A lone tryptophan sits among the leucines, alanines and charged side chains of a mostly helical site on the target, tetratricopeptide repeat protein 21B-like from Xenia sp. Carnegie-2017. The binder is a 94-residue minibinder that meets this site with its first, third and fourth helices.

Target sequence, possibly a single domain of the protein: MASTDTLILGSINYYCRARFYTHLQNVCLQGLQKHGGDPVLTFWKAFGILMEDRVSEAIREFESIQESEEVVLCCLMALIYAHKKAQLIDKESVHELETRLKKIRTSVGENALYFAAMFLWHTVRHEKAREYVDRMLKMSNGSKEVF

Starting binder: SEEEEEEEEKNEKKFEKAIDKLIEKIQKGEIKTEKELEKAFEKLDKKFSLTPNHYMIIVIDILVLADNPDLEEFLQKLLLKMLKEMKKKEKKKS

Predicted structure:
Amino acid sequence: MASTDTLILGSINYYCRARFYTHLQNVCLQGLQKHGGDPVLTFWKAFGILMEDRVSEAIREFESIQESEEVVLCCLMALIYAHKKAQLIDKESVHELETRLKKIRTSVGENALYFAAMFLWHTVRHEKAREYVDRMLKMSNGSKEVF
Amino acid sequence: SEEEEEEEEKNEKKFEKAIDKLIEKIQKGEIKTEKELEKAFEKLDKKFSLTPNHYMIIVIDILVLADNPDLEEFLQKLLLKMLKEMKKKEKKKS
Repeated sequence: MASTDTLILGSINYYCRARFYTHLQNVCLQGLQKHGGDPVLTFWKAFGILMEDRVSEAIREFESIQESEEVVLCCLMALIYAHKKAQLIDKESVHELETRLKKIRTSVGENALYFAAMFLWHTVRHEKAREYVDRMLKMSNGSKEVF
Repeated sequence: SEEEEEEEEKNEKKFEKAIDKLIEKIQKGEIKTEKELEKAFEKLDKKFSLTPNHYMIIVIDILVLADNPDLEEFLQKLLLKMLKEMKKKEKKKS
């Protein structure tokens, strides 16, 4: 039980770092077959959905587990991130979510903080990788040499 | 005891207000540099005797709520450092 959860968490971290979001979703789904309703597995599945730009689907998934103690903080953070990626940003929803985050931030446990930090780190890595690809595309369009 | 629980609740509320003030200063541009942020952390540490969890809460709040690009890279480095410390703690317990 605990060793199985450790192996799945290791796979989650690997697939997030490698940006293999379809594999991330699959490994979480496999874990959910054995541990139905596990909010941590559901969260990282939804993270994979979100990183594939299926924003509305990811929001529904995050909302389904947002009351769970272990993931309440990372879900709020993920919802804020997801709403900011939407085609039209609902600033009222973002403000409400930020207000909820302020209310709970000092009352969450260590596991909730760990998953929140993991979310931020993997989001940063995703954004940096996208920026790098964007710069490479601009450089290939402009044939200029830099000294 | 009830007195200990009441004191802890008051201390948590003071900590929450201090975080809100820090976030506001960063949003207004009153804290713009790594050195200024480090000094702010030092002041909070003196007042609240910050734990690693407190630092994590503050870094998360700044990254999510303040949205300040001048401090983003520094805070991301701090976040990574704190994640590594949490991983070390997990290995010792196992």

Every structure here is predicted, and every outcome is inferred from those models rather than measured. Each step makes a mutation in the parent, the best binder so far.

## Step 1: L83K

L83K, in the binder's fourth helix, is expected to hurt and is not kept. The parent's leucine rests against target Y114, A117 and W121, whereas the lysine variant cannot be placed reliably. Burying a charge among these nonpolar side chains is the likely cost.

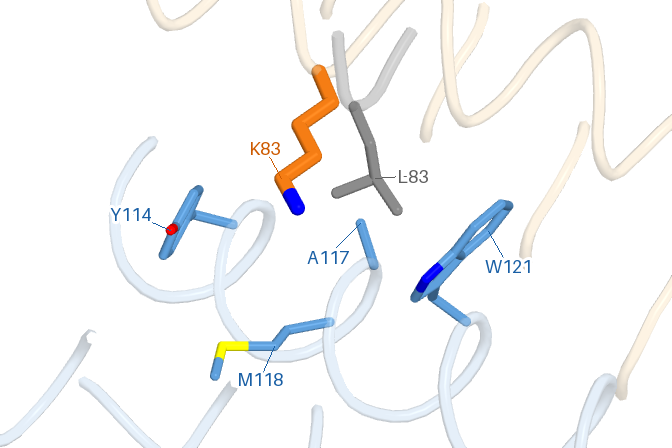
L83K beside target Y114, A117, M118 and W121, with the old side chain in gray, the new one in orange and target residues in blue. In every panel, a dashed line is a polar contact in that particular model; the text counts only contacts that most of the models share.

## Step 2: L79F

One turn earlier, L79F is expected to hurt badly, so leucine stays. L79 nestles among target A117, L120 and W121, and with phenylalanine the model finds no dependable arrangement. Both residues are hydrophobic, which suggests that the ring is too large or too rigid for this space.

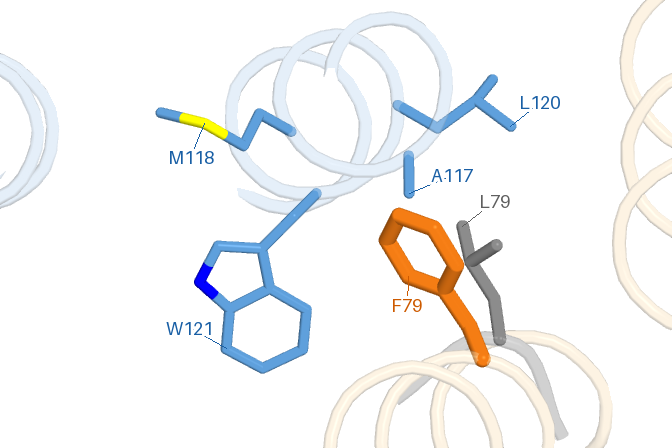
L79F with target A117, M118, L120 and W121.

## Step 3: E12T

E12T, in the first helix, is expected to help and becomes part of the parent. The glutamate has no lasting contact with the target, and the threonine only grazes target T106. So faint a contact does not explain the gain.

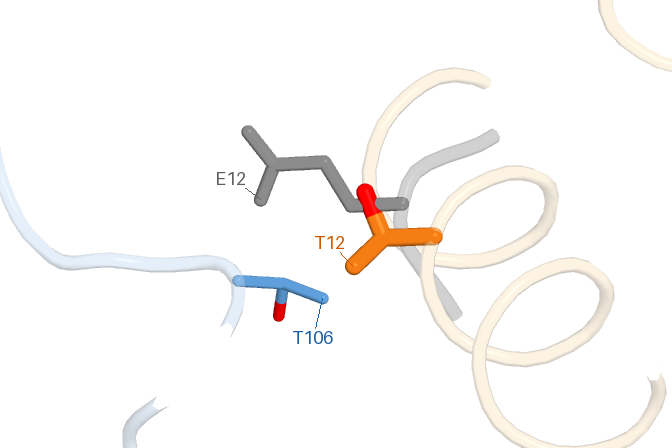
E12T near target T106.

## Step 4: L65F

In the third helix, L65F is expected to help and is carried forward. Leucine lies against target E98 and K102; phenylalanine keeps both and also reaches L101. The broader ring probably covers more nonpolar surface, including the carbon stems of the charged residues. Elsewhere, binder Q76 now meets target W121, and binder M86 meets target E110.

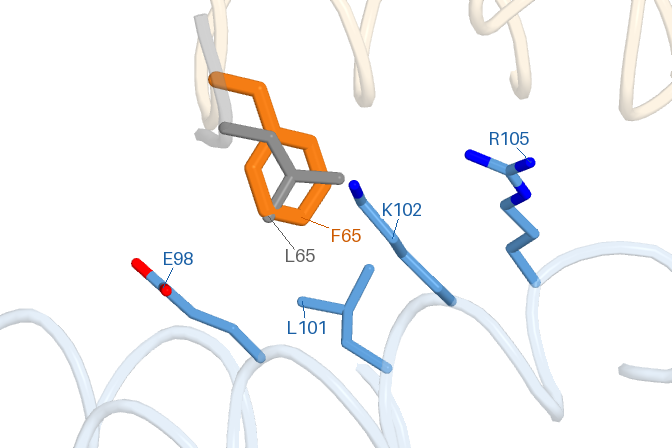
L65F with target E98, L101, K102 and R105.

## Step 5: M56I

M56I is expected to help greatly, and it joins the parent. Both side chains touch target L113 and A117, so the differences lie elsewhere. Binder I60 gains target L73 and L101, and binder D20 moves its salt bridge from target R105 to K102. Binder E16 loses a backbone hydrogen bond to R105, and binder V64 leaves target M77. The compact isoleucine may let the third helix settle more snugly.

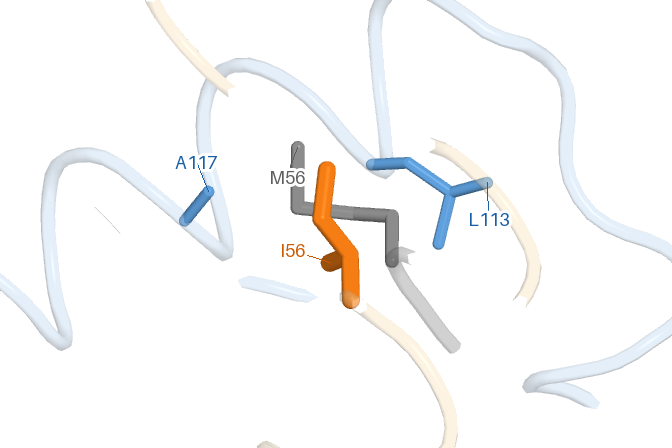
M56I beside target L113 and A117.

## Step 6: K93R

Near the binder's C-terminus, K93R is expected to make little difference and is set aside. Arginine forms a salt bridge with target E110 where lysine has no regular partner, while binder Q76 loses target R125. An exposed ion pair may add little because water competes for both charges.

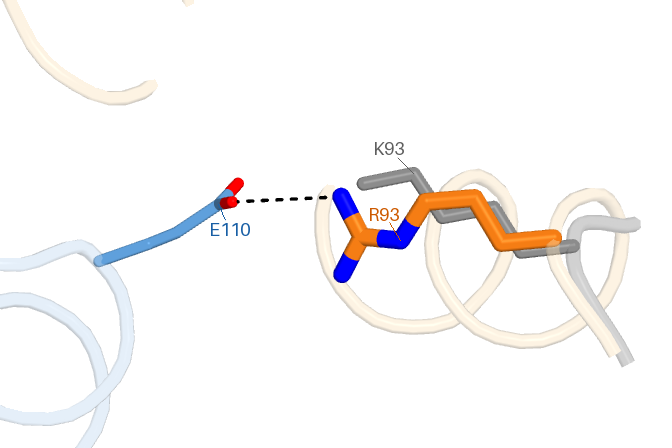
K93R with target E110.

## Step 7: Q76A

Q76A is expected to be neutral, leaving the parent unchanged. This fourth-helix glutamine lies across target W121, V124 and R125. Alanine has only a backbone hydrogen bond to W121, and binder L63 and L83 lose target V124 and W121, respectively. The long side chain appears dispensable despite its reach.

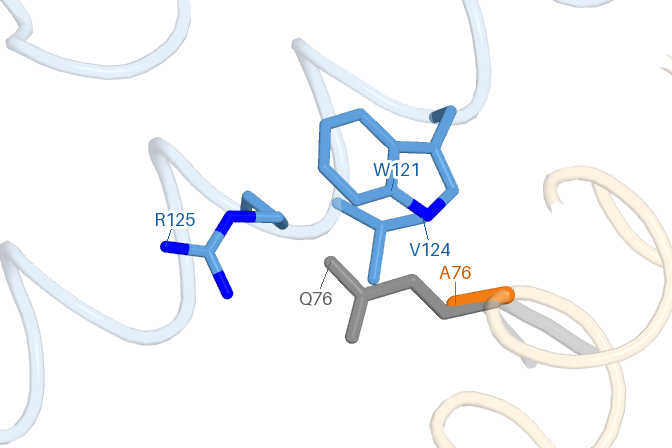
Q76A with target W121, V124 and R125.

## Step 8: N53H

N53H, in the third helix, is expected to hurt considerably and is dropped. Asparagine touches target E110 and L113, but histidine keeps only L113. Binder I60 loses target L73 and L101, and binder D20 returns from target K102 to R105. The larger ring seems to undo the fit that came with M56I.

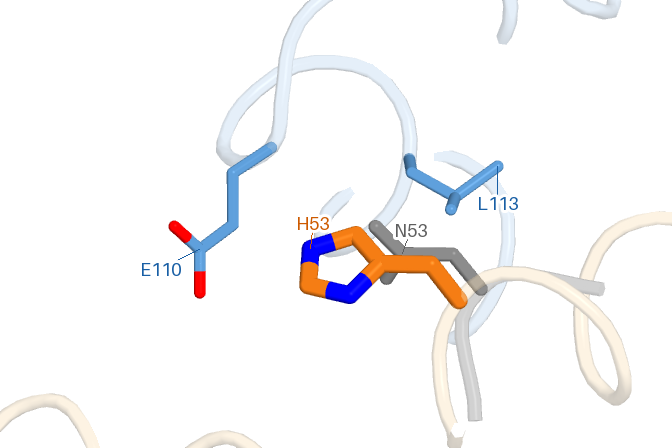
N53H beside target E110 and L113.

## Step 9: V64E

Little change is expected from V64E, and valine remains. Either residue contacts target L101, though in the variant binder L83 slips off target W121. Glutamate can perhaps lay its carbon stem on the leucine while leaving its charge in water.

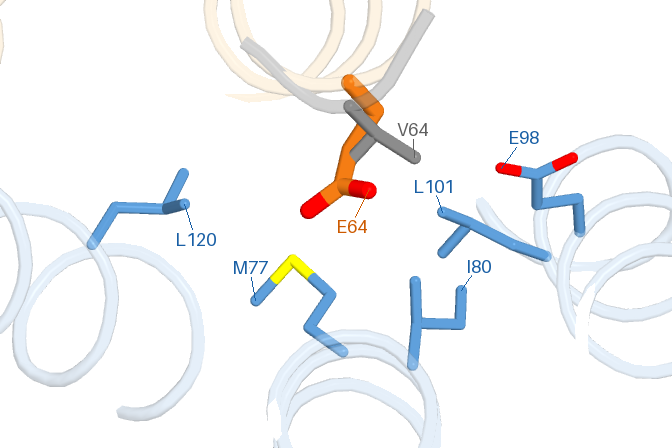
V64E with target M77, I80, E98, L101 and L120.

## Step 10: I60N

I60N is expected to hurt severely and is rejected. From the third helix, isoleucine reaches target L73, M77, L101 and L120; asparagine retains only M77 and L120. Binder I56 and I57 also lose target A117 and R105, respectively. An amide in this hydrophobic pocket probably sheds water without finding hydrogen bonds to replace it.

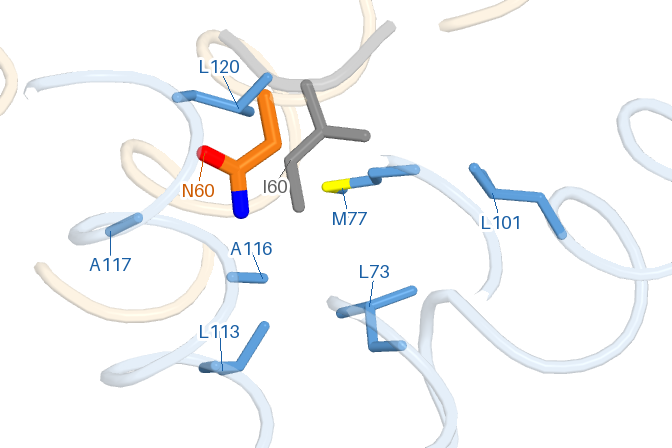
I60N among target residues including L73, M77, L101 and L120.

## Step 11: F15N

In the first helix, F15N is expected to hurt a great deal, so the parent stands. The ring rests on target T106, while asparagine makes no persistent contact. Binder I56, I57 and I60 lose target A117, L113 and L73, respectively, suggesting that phenylalanine also braces the third helix.

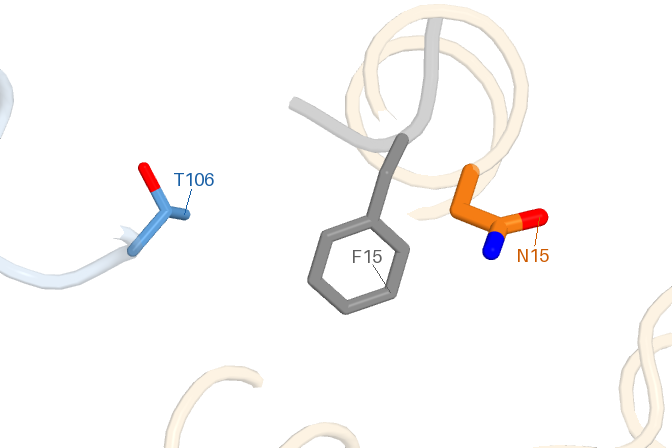
F15N near target T106.

## Step 12: K92A

K92A is expected neither to help nor to hurt, and is not adopted. Neither residue engages the target from this end of the fourth helix, which fits the result. Binder Q76 loses target R125 at no apparent cost.

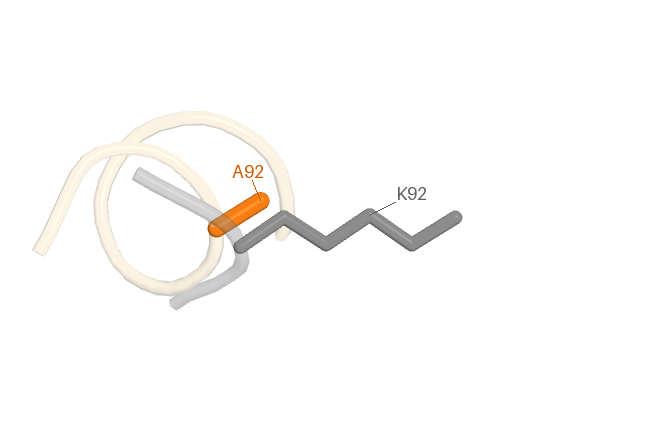
K92A, with no target residue near enough to draw.

## Step 13: I56L

I56L is expected to hurt sharply, and isoleucine is retained. Leucine still touches target L113 and A117, but the surroundings revert toward the methionine pattern: binder I60 loses target L73 and L101, and binder D20 pairs with target R105 instead of K102. Since leucine and isoleucine are isomers, shape is the likely cause, with isoleucine branching closer to the backbone.

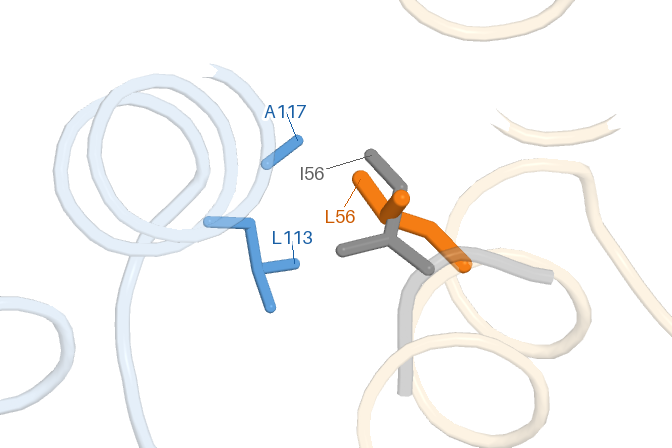
I56L beside target L113 and A117.

## Step 14: E73D

With E73D, in the fourth helix, binding is expected to stay about the same, as does the parent. Glutamate just brushes target K128, whereas aspartate forms a salt bridge with it. Binder L63 and Q76 lose target V124 and R125, respectively, which may offset any benefit.

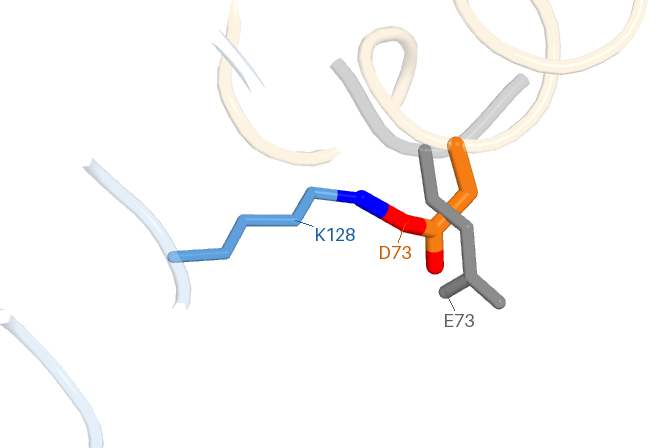
E73D with target K128.

## Step 15: I56Y

I56Y is expected to hurt and is discarded. Tyrosine keeps target L113 but loses A117, and binder I60 again parts from target L73 and L101. Bulk alone seems an insufficient explanation, because the smaller leucine fares worse. Methionine, leucine and tyrosine all lack isoleucine's beta branch, which may be what seats the helix.

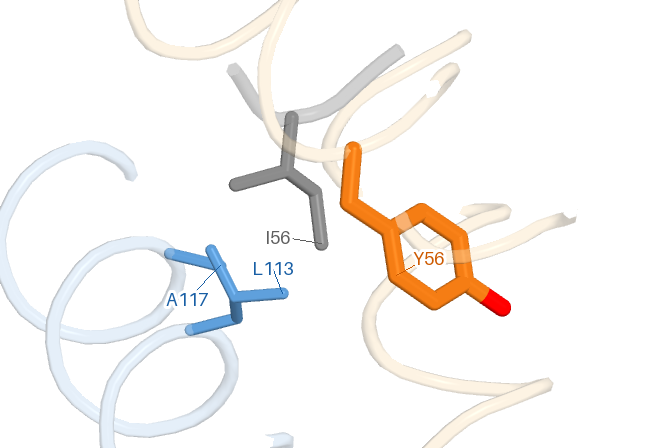
I56Y beside target L113 and A117.

## What the target wants

The best design carries E12T+M56I+L65F. It is predicted to bind far better than the starting binder, and its interface is modelled with confidence.

Final binder: SEEEEEEEEKNTKKFEKAIDKLIEKIQKGEIKTEKELEKAFEKLDKKFSLTPNHYIIIVIDILVFADNPDLEEFLQKLLLKMLKEMKKKEKKKS

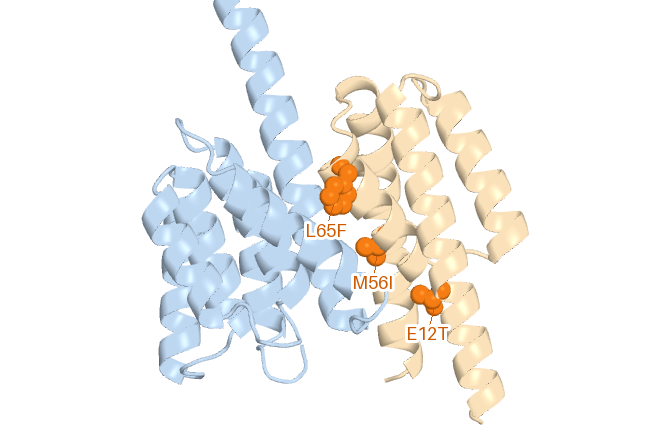
The final complex, with the target in pale blue, the binder in pale orange and the side chains of E12T+M56I+L65F as orange spheres.

The predictions favor a closely fitted hydrophobic face on the binder's third helix: isoleucine at 56 against target L113 and A117, isoleucine at 60 among target L73, M77, L101 and L120, and phenylalanine at 65 over target E98, L101 and K102. At binder position 53, beside target E110 and L113, they prefer asparagine to histidine.

On the fourth helix, they favor leucines at 79 and 83 against target A117 and W121. On the first, they favor phenylalanine at 15 on target T106 and, for unclear reasons, threonine at 12.

Binder positions 64, 73, 76, 92 and 93 tolerate the mutations tried, and new salt bridges to target E110 or K128 bring no predicted gain. The changes to avoid, according to the models, are a positive charge at 83, a small polar residue at 15 or 60, a ring at 53 or 79, and replacing isoleucine at 56, even with something as similar as leucine.